The target is a bacterial EthD domain-containing protein.

Target sequence: MPKLILLVRRRDDFTHEEFADRYESGHAPLARRTLPKLRKYVRNYLTPVPGIPELNFDCCTEFWFDSQGDLEETLAWYATEEGQVLVRDEAEFMDRDSMRAFITQETELTNN

Starting nanobody, numbered sequentially along the chain: QVQLQESGGGLVQAGGSLRLSCTTSGFDFSLYAFSWFRQAPGEEREFVGAISQSGGKTDYADSVEGRFTISRDNAKNTFYLQMNSLKTEDTAVYYCARLLFYNLRNRDESGMSVWGQGTQVTVSS

Folding the sequences together gives this model.
Amino acid sequence: MPKLILLVRRRDDFTHEEFADRYESGHAPLARRTLPKLRKYVRNYLTPVPGIPELNFDCCTEFWFDSQGDLEETLAWYATEEGQVLVRDEAEFMDRDSMRAFITQETELTNN
Amino acid sequence: QVQLQESGGGLVQAGGSLRLSCTTSGFDFSLYAFSWFRQAPGEEREFVGAISQSGGKTDYADSVEGRFTISRDNAKNTFYLQMNSLKTEDTAVYYCARLLFYNLRNRDESGMSVWGQGTQVTVSS
């Protein structure tokens, strides 16, 4: 299953905890009910590992799709006038200038 | 009703300067990143540069870096391409475009959600 990976940093006026609460209580439910073709939606809130330099991001978000076509269709929808609801909500708590996005293919060894 | 319209194209001598404008409507300008592309006759459309939502980050093609500057004015829903030290190889139709994400496919046409109609820039020797 293809994934879109999004690295997200909070706005400077949020703490990490305030950002996570806002994402889970407000943005994630909105995104889940509006993004088309989304199979699975996961937010990984990043915790520093002692002694290891941290990256300047608060969350690694996964968007899972059944196909590359579904992923591209979802990005196309996000770009429409209808998708602006998500863009506006992101601007409320995310630093959108620092966002990084990746389209990935998952690989794993045989343990499932 | 999402629209982008280029203006400011024309004929200019090599070494000269020209400023292009892209006026936008039908969406919240301040929430989006934007880019410029160009297409010379018989060639593919190529990336010129991009500017982030806040205007704090820019990206330029190697061929124009140091000569071209992108800026934006949120109050006017407009962004600009200042072109200096123009060369004959800068002759092209210039297109403005709205980006999906600033850091997703910045240099690729597939990263653009809306296009303008284009404006001709001709640099004479």

All structures and binding outcomes here are predictions, with no laboratory measurement behind them.

Q: What does S113D, in the binder's CDR3, do to the starting design?

A: It is predicted to weaken binding and is dropped. Ser113 only grazes target Ala79, whereas Asp113 rests against it. Elsewhere, binder Leu100 gains contact with target Tyr78, but binder Arg105 loses its salt bridge to target Glu72, which may outweigh the added packing.

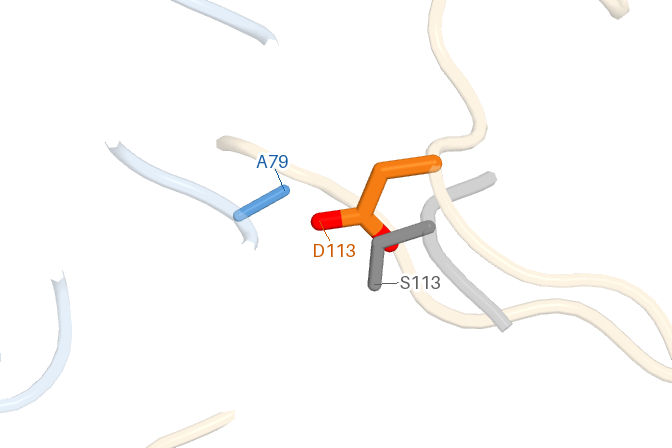
S113D beside target Ala79, with the old side chain gray, the new one orange and the target blue. In every panel, a dashed line is a polar contact in that particular model; the text follows the consensus of the predictions, so the two can differ.

Q: How does the CDR3 pair R98P and Y102R fare?

A: The predicted effect is negative, so the starting design stays. Proline gives up Arg98's hydrogen bond to the backbone of target Ala79. Tyr102 hardly reaches target Asp97, and its replacement puts a positive charge near target Arg100. New backbone hydrogen bonds form elsewhere while CDR2 loses contacts. Either change could be responsible.

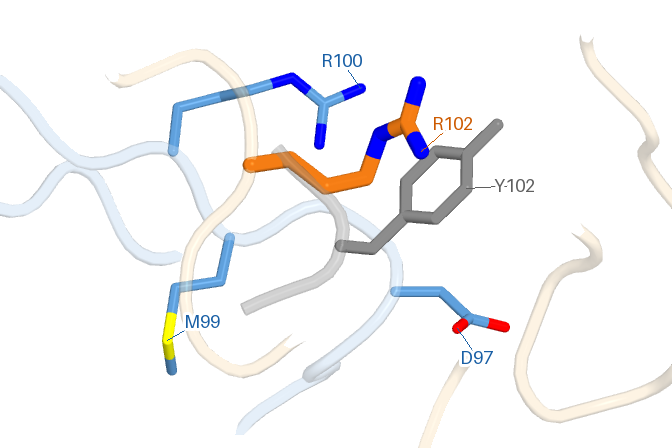
Y102R with target Asp97, Met99 and Arg100.

Q: What happens when N103F and R105Y bring aromatic rings into CDR3?

A: A large predicted loss follows, and neither is kept. Binder Asn103 normally hydrogen-bonds to the backbone of target Met99 and lies against target Arg100, while binder Arg105 pairs with target Glu72. The variant cannot be placed reliably on the target. Removing those polar interactions is a plausible cause, though the two changes are not separated.

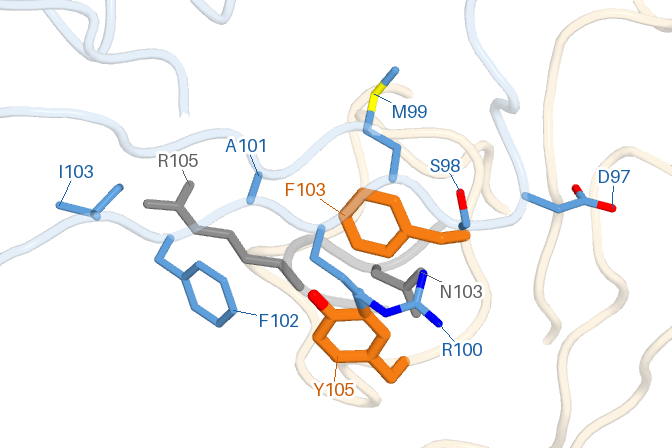
N103F and R105Y with the target stretch from Asp97 to Ile103.

Q: What comes of F101D in CDR3?

A: The variant is predicted to bind far worse and is discarded. Phe101 sits against target Tyr78 and Met99; with aspartate, no dependable binding arrangement emerges. A short, charged side chain probably cannot fill the ring's space and is costly to remove from water.

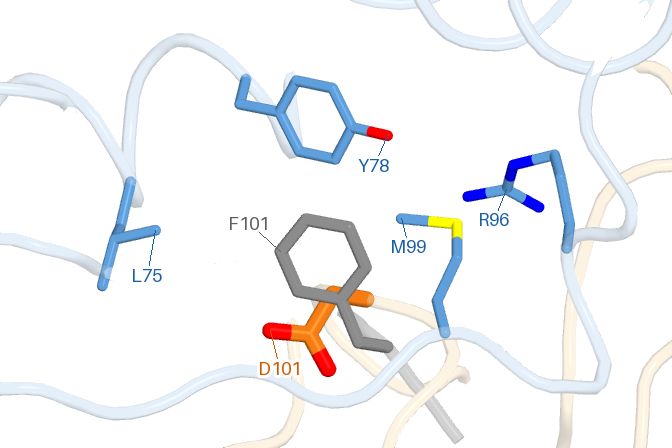
F101D, with the variant laid onto the earlier design's pose, among target Leu75, Tyr78, Arg96 and Met99.

Q: In CDR1, how does L31M compare with the running best?

A: The modelled interaction gets weaker, so leucine stays. Methionine keeps leucine's contacts with target Val87 and Arg88 and its backbone hydrogen bond to target Arg96, and also reaches target Ala91. However, binder Gln53 leaves target Arg96, and binder Lys57 and Asn103 lose hydrogen bonds to the target backbone. The local gain seems to cost more elsewhere.

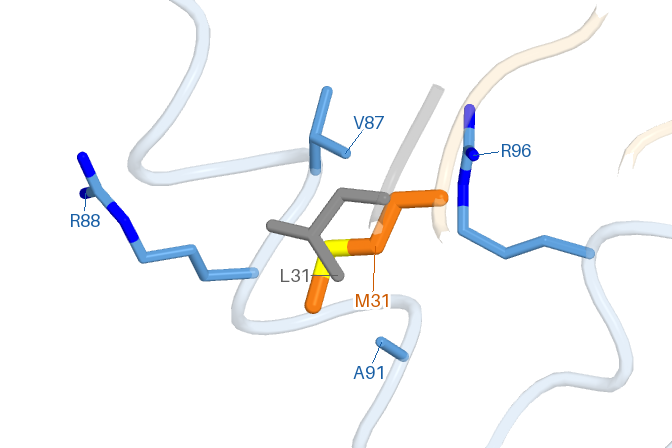
L31M with target Val87, Arg88, Ala91 and Arg96.

Q: And the neighbouring CDR1 change, Y32H?

A: Predicted binding is essentially unchanged, and the starting design remains the running best. Tyrosine's packing against target Val87 gives way to a histidine hydrogen bond with target Gln84, perhaps an even trade. Added contacts elsewhere, including a salt bridge from binder Arg98 to target Glu81, bring no clear advantage.

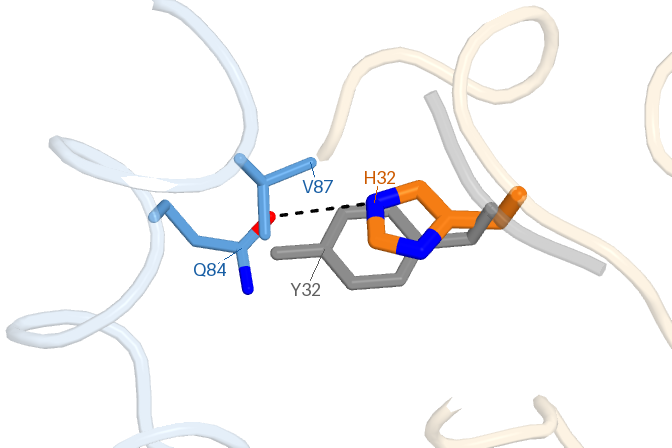
Y32H with target Gln84 and Val87.

Q: What does reversing a CDR2 charge with K57D do?

A: It gives a predicted loss and is set aside. Lys57 lies near the like charge of target Arg100, but also donates a hydrogen bond to the backbone of target Asp97. Aspartate makes no lasting contact. It cannot donate that bond, and the acidic target Asp97 may repel it.

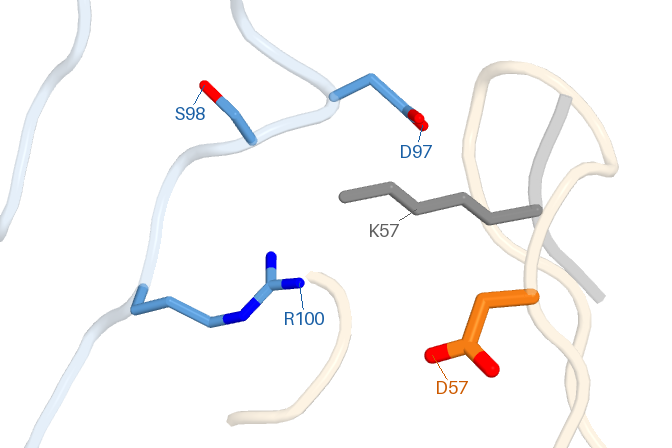
K57D with target Asp97, Ser98 and Arg100.

Q: How does the design respond to G26Q in CDR1?

A: The change is predicted to strengthen binding, and this variant becomes the running best. Gly26 just brushes target Gln84 and glutamine has no stable partner, so local contacts do not explain the gain. Farther off, binder Leu100 meets target Tyr78, and binder Asn103 shifts its hydrogen bond from the backbone of target Met99 to that of Ala101, while binder Leu31 and Lys57 lose some contact. The effect may be indirect.

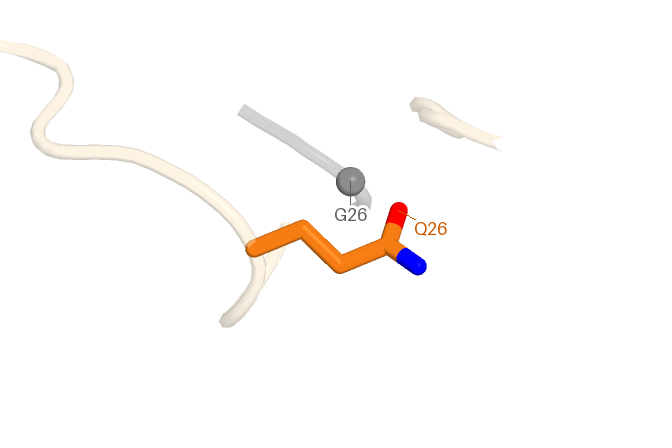
G26Q, with no target residue close enough to be drawn.

Q: With Gln26 carried forward, what follows from Y32M in CDR1 and N103R in CDR3?

A: The predicted effect is strongly negative, and both are dropped. In the running best, binder Tyr32 engages target Gln84 and Val87, and binder Asn103 engages target Arg100 and Ala101. The variant has no trustworthy placement. Repulsion between the new arginine and target Arg100 is plausible, but losing the tyrosine may also matter.

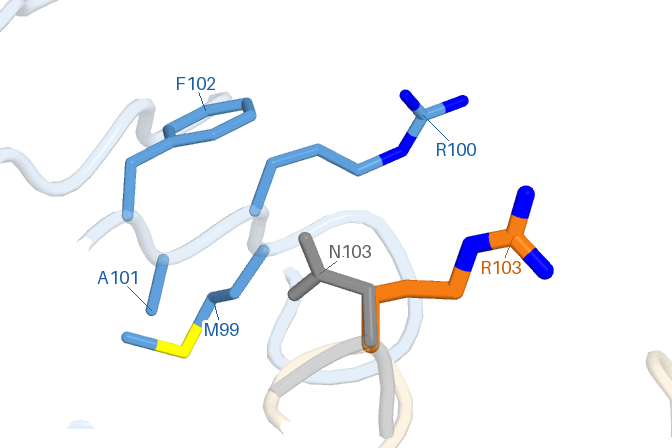
N103R with target Met99, Arg100, Ala101 and Phe102.

Q: What about replacing both CDR3 leucines, with L100S and L104Y?

A: The modelled interaction gets much weaker, so both leucines stay. Leu100 lies against target Tyr78 and Ala79, and Leu104 against target Ala101 and Ile103. Where the variant would sit is uncertain. Serine may offer too little nonpolar surface and tyrosine too much bulk, but this round cannot apportion the loss.

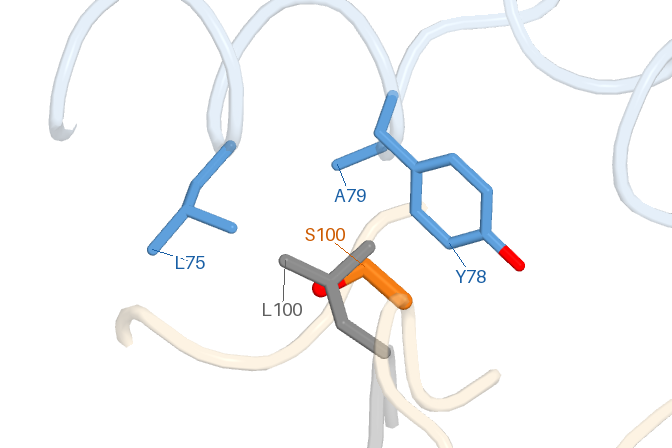
L100S with target Leu75, Tyr78 and Ala79.

Q: What does adding a hydroxyl through F101Y do in CDR3?

A: It is predicted to weaken binding greatly and is not kept. In the running best, Phe101 nestles among target Leu6, Tyr78, Met99 and Ala101. Tyrosine retains all but the Ala101 contact, a small difference for so large an effect. Taken with F101D, this suggests a hydrophobic site that tolerates polar groups poorly.

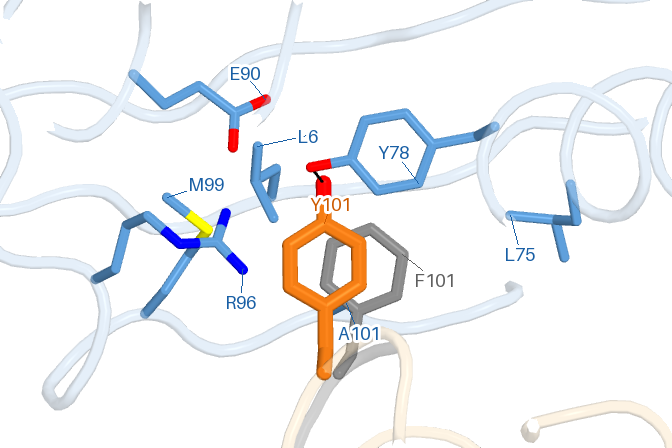
F101Y among target residues including Leu6, Tyr78, Met99 and Ala101.

Q: How does L100F in CDR3 turn out?

A: This variant is predicted to bind worse, leaving the running best as it is. Leucine touches target Tyr78 and Ala79; phenylalanine keeps Ala79 but exchanges Tyr78 for Leu75. Binder Gln53 and Ser113 also lose packing. Since both side chains are hydrophobic, shape probably matters against this target helix.

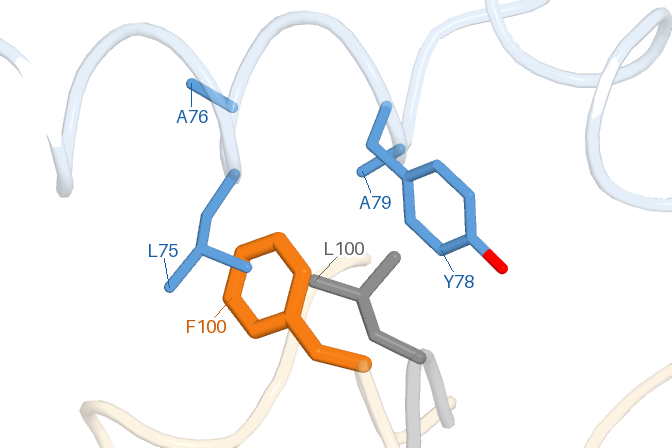
L100F with target Leu75, Ala76, Tyr78 and Ala79.

Q: What is the effect of R105L, also in CDR3?

A: There is a large predicted loss, and arginine is retained. Its salt bridge with target Glu72 disappears, leucine finds no consistent partner, and binder Leu104 slips off target Ile103. A long, positive side chain appears important here, consistent with the earlier round containing R105Y.

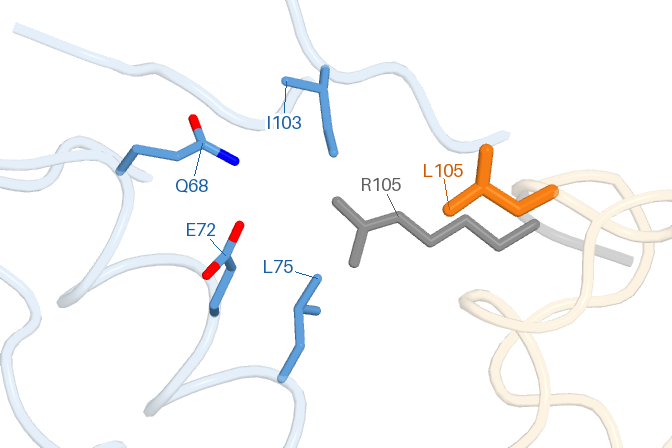
R105L with target Gln68, Glu72, Leu75 and Ile103.

Q: How do Q53L and K57R fare together in CDR2?

A: They bring a predicted gain, and both join Gln26 in the running best. Leu53 keeps glutamine's packing and backbone hydrogen bond with target Asp97 and adds packing against target Arg96. Arg57, like lysine, sits near target Arg100, but adds a salt bridge to target Asp97 and a hydrogen bond to its backbone. Leucine's nonpolar surface and arginine's broad hydrogen-bonding group could each help; neither is tested alone.

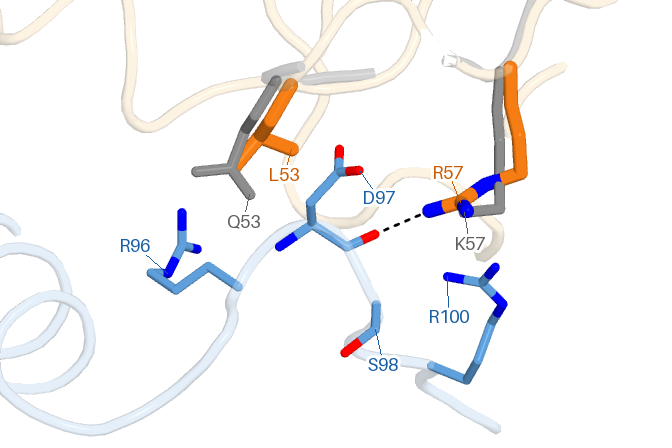
Q53L and K57R with target Arg96, Asp97, Ser98 and Arg100.

Q: On that design, what do R57E in CDR2 and N103Y in CDR3 do?

A: Together they are predicted to weaken binding, and neither is adopted. Glutamate loses arginine's interactions with target Asp97, echoing K57D. Tyrosine still leans on target Arg100 but lacks asparagine's hydrogen bond to the backbone of target Ala101. Either loss could account for the result.

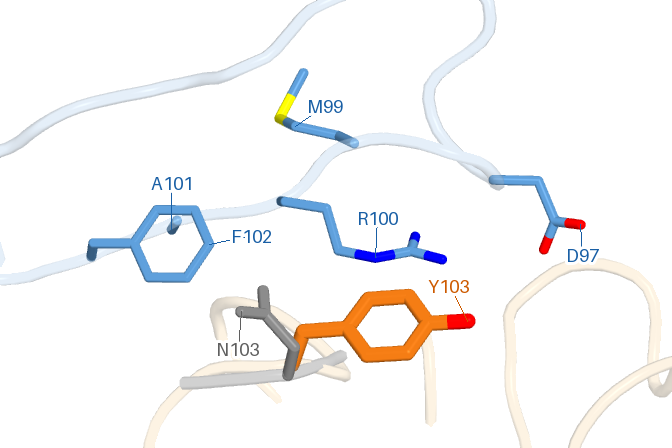
N103Y with target Asp97, Met99, Arg100, Ala101 and Phe102.

Q: What happens with L104Y alone in CDR3?

A: The modelled interaction gets weaker, and Leu104 stays. Leucine fits against target Ala101 and Ile103, whereas tyrosine holds no persistent contact. The flanking binder residues suffer too: Asn103 loses its hydrogen bond and Arg105 its salt bridge. The larger ring may displace this part of the loop.

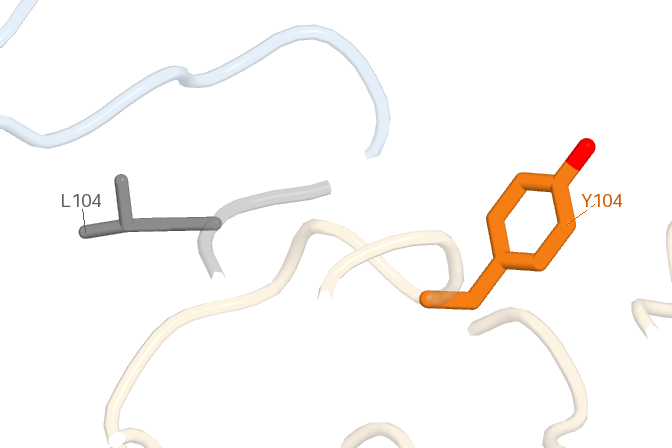
L104Y, with the old binder laid onto the new pose and no target residue near enough to be drawn.

Q: How does R57W in CDR2 fare alongside L100I in CDR3?

A: The variant is predicted to bind far worse and is discarded. Uncharged tryptophan gives up arginine's hold on target Asp97. Leu100 now touches target Leu75, Tyr78 and Ala79, while isoleucine, which branches nearer the backbone, misses Leu75. Both changes may contribute, and a new salt bridge from binder Arg98 to target Glu81 evidently does not compensate.

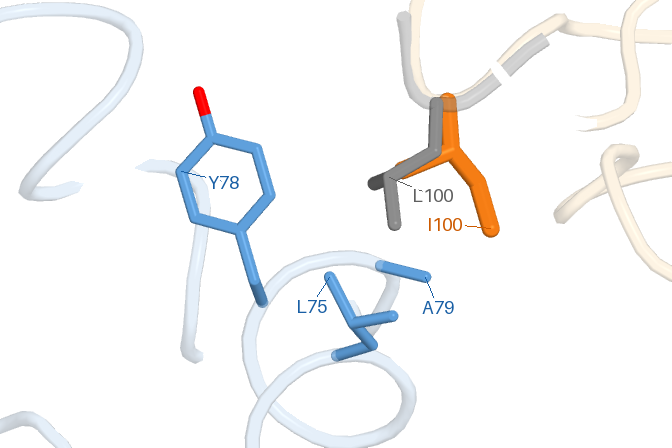
L100I with target Leu75, Tyr78 and Ala79.

Q: What does N103E do in CDR3?

A: Its predicted effect is negative, so asparagine remains. Glutamate keeps the packing against target Arg100 but forms no salt bridge with it, and the hydrogen bond to the backbone of target Ala101 is lost. Asparagine's short amide, which can donate a hydrogen bond, seems to suit this strand better than a complementary charge.

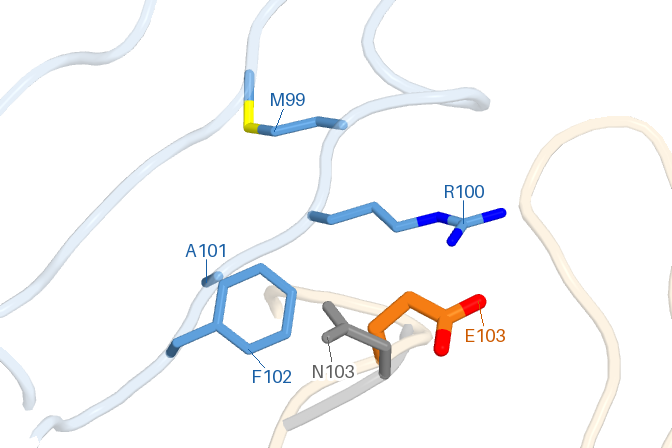
N103E with target Met99, Arg100, Ala101 and Phe102.

The best design overall carries G26Q, Q53L and K57R. It is predicted to bind far better than the start, with moderate confidence in its modelled interface.

Final sequence: QVQLQESGGGLVQAGGSLRLSCTTSQFDFSLYAFSWFRQAPGEEREFVGAISLSGGRTDYADSVEGRFTISRDNAKNTFYLQMNSLKTEDTAVYYCARLLFYNLRNRDESGMSVWGQGTQVTVSS

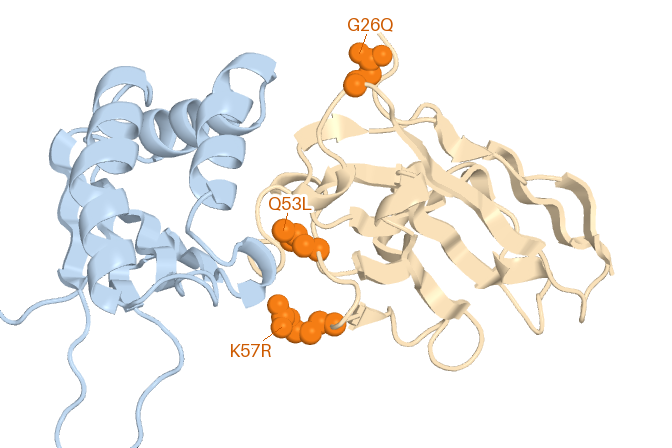
The whole final complex, with the target pale blue, the binder pale orange and the side chains that differ from the start as orange spheres.

Against this target, the predictions favor a CDR3 with closely fitted hydrophobic side chains: Phe101 among target Leu6, Tyr78, Met99 and Ala101, Leu100 on the target helix at Leu75, Tyr78 and Ala79, and Leu104 against target Ala101 and Ile103. Beside them, they favor a small amide at binder position 103 to bond with the target backbone, and arginine at 105 to pair with target Glu72.

In CDR2, the favored arrangement surrounds target Asp97 with binder Ser52, Ser54 and the jointly introduced Leu53 and Arg57. In CDR1, leucine is preferred to methionine at 31, near target Val87 and Arg88; position 32 accepts tyrosine or histidine; and Gln26 helps without a clear contact.

The predictions argue against polar groups at binder position 101, aromatic rings at 100 or 104, and removing the positive charge at 105. They also disfavor acidic side chains at 57 or 103, even though the positive target Arg100 lies close to both.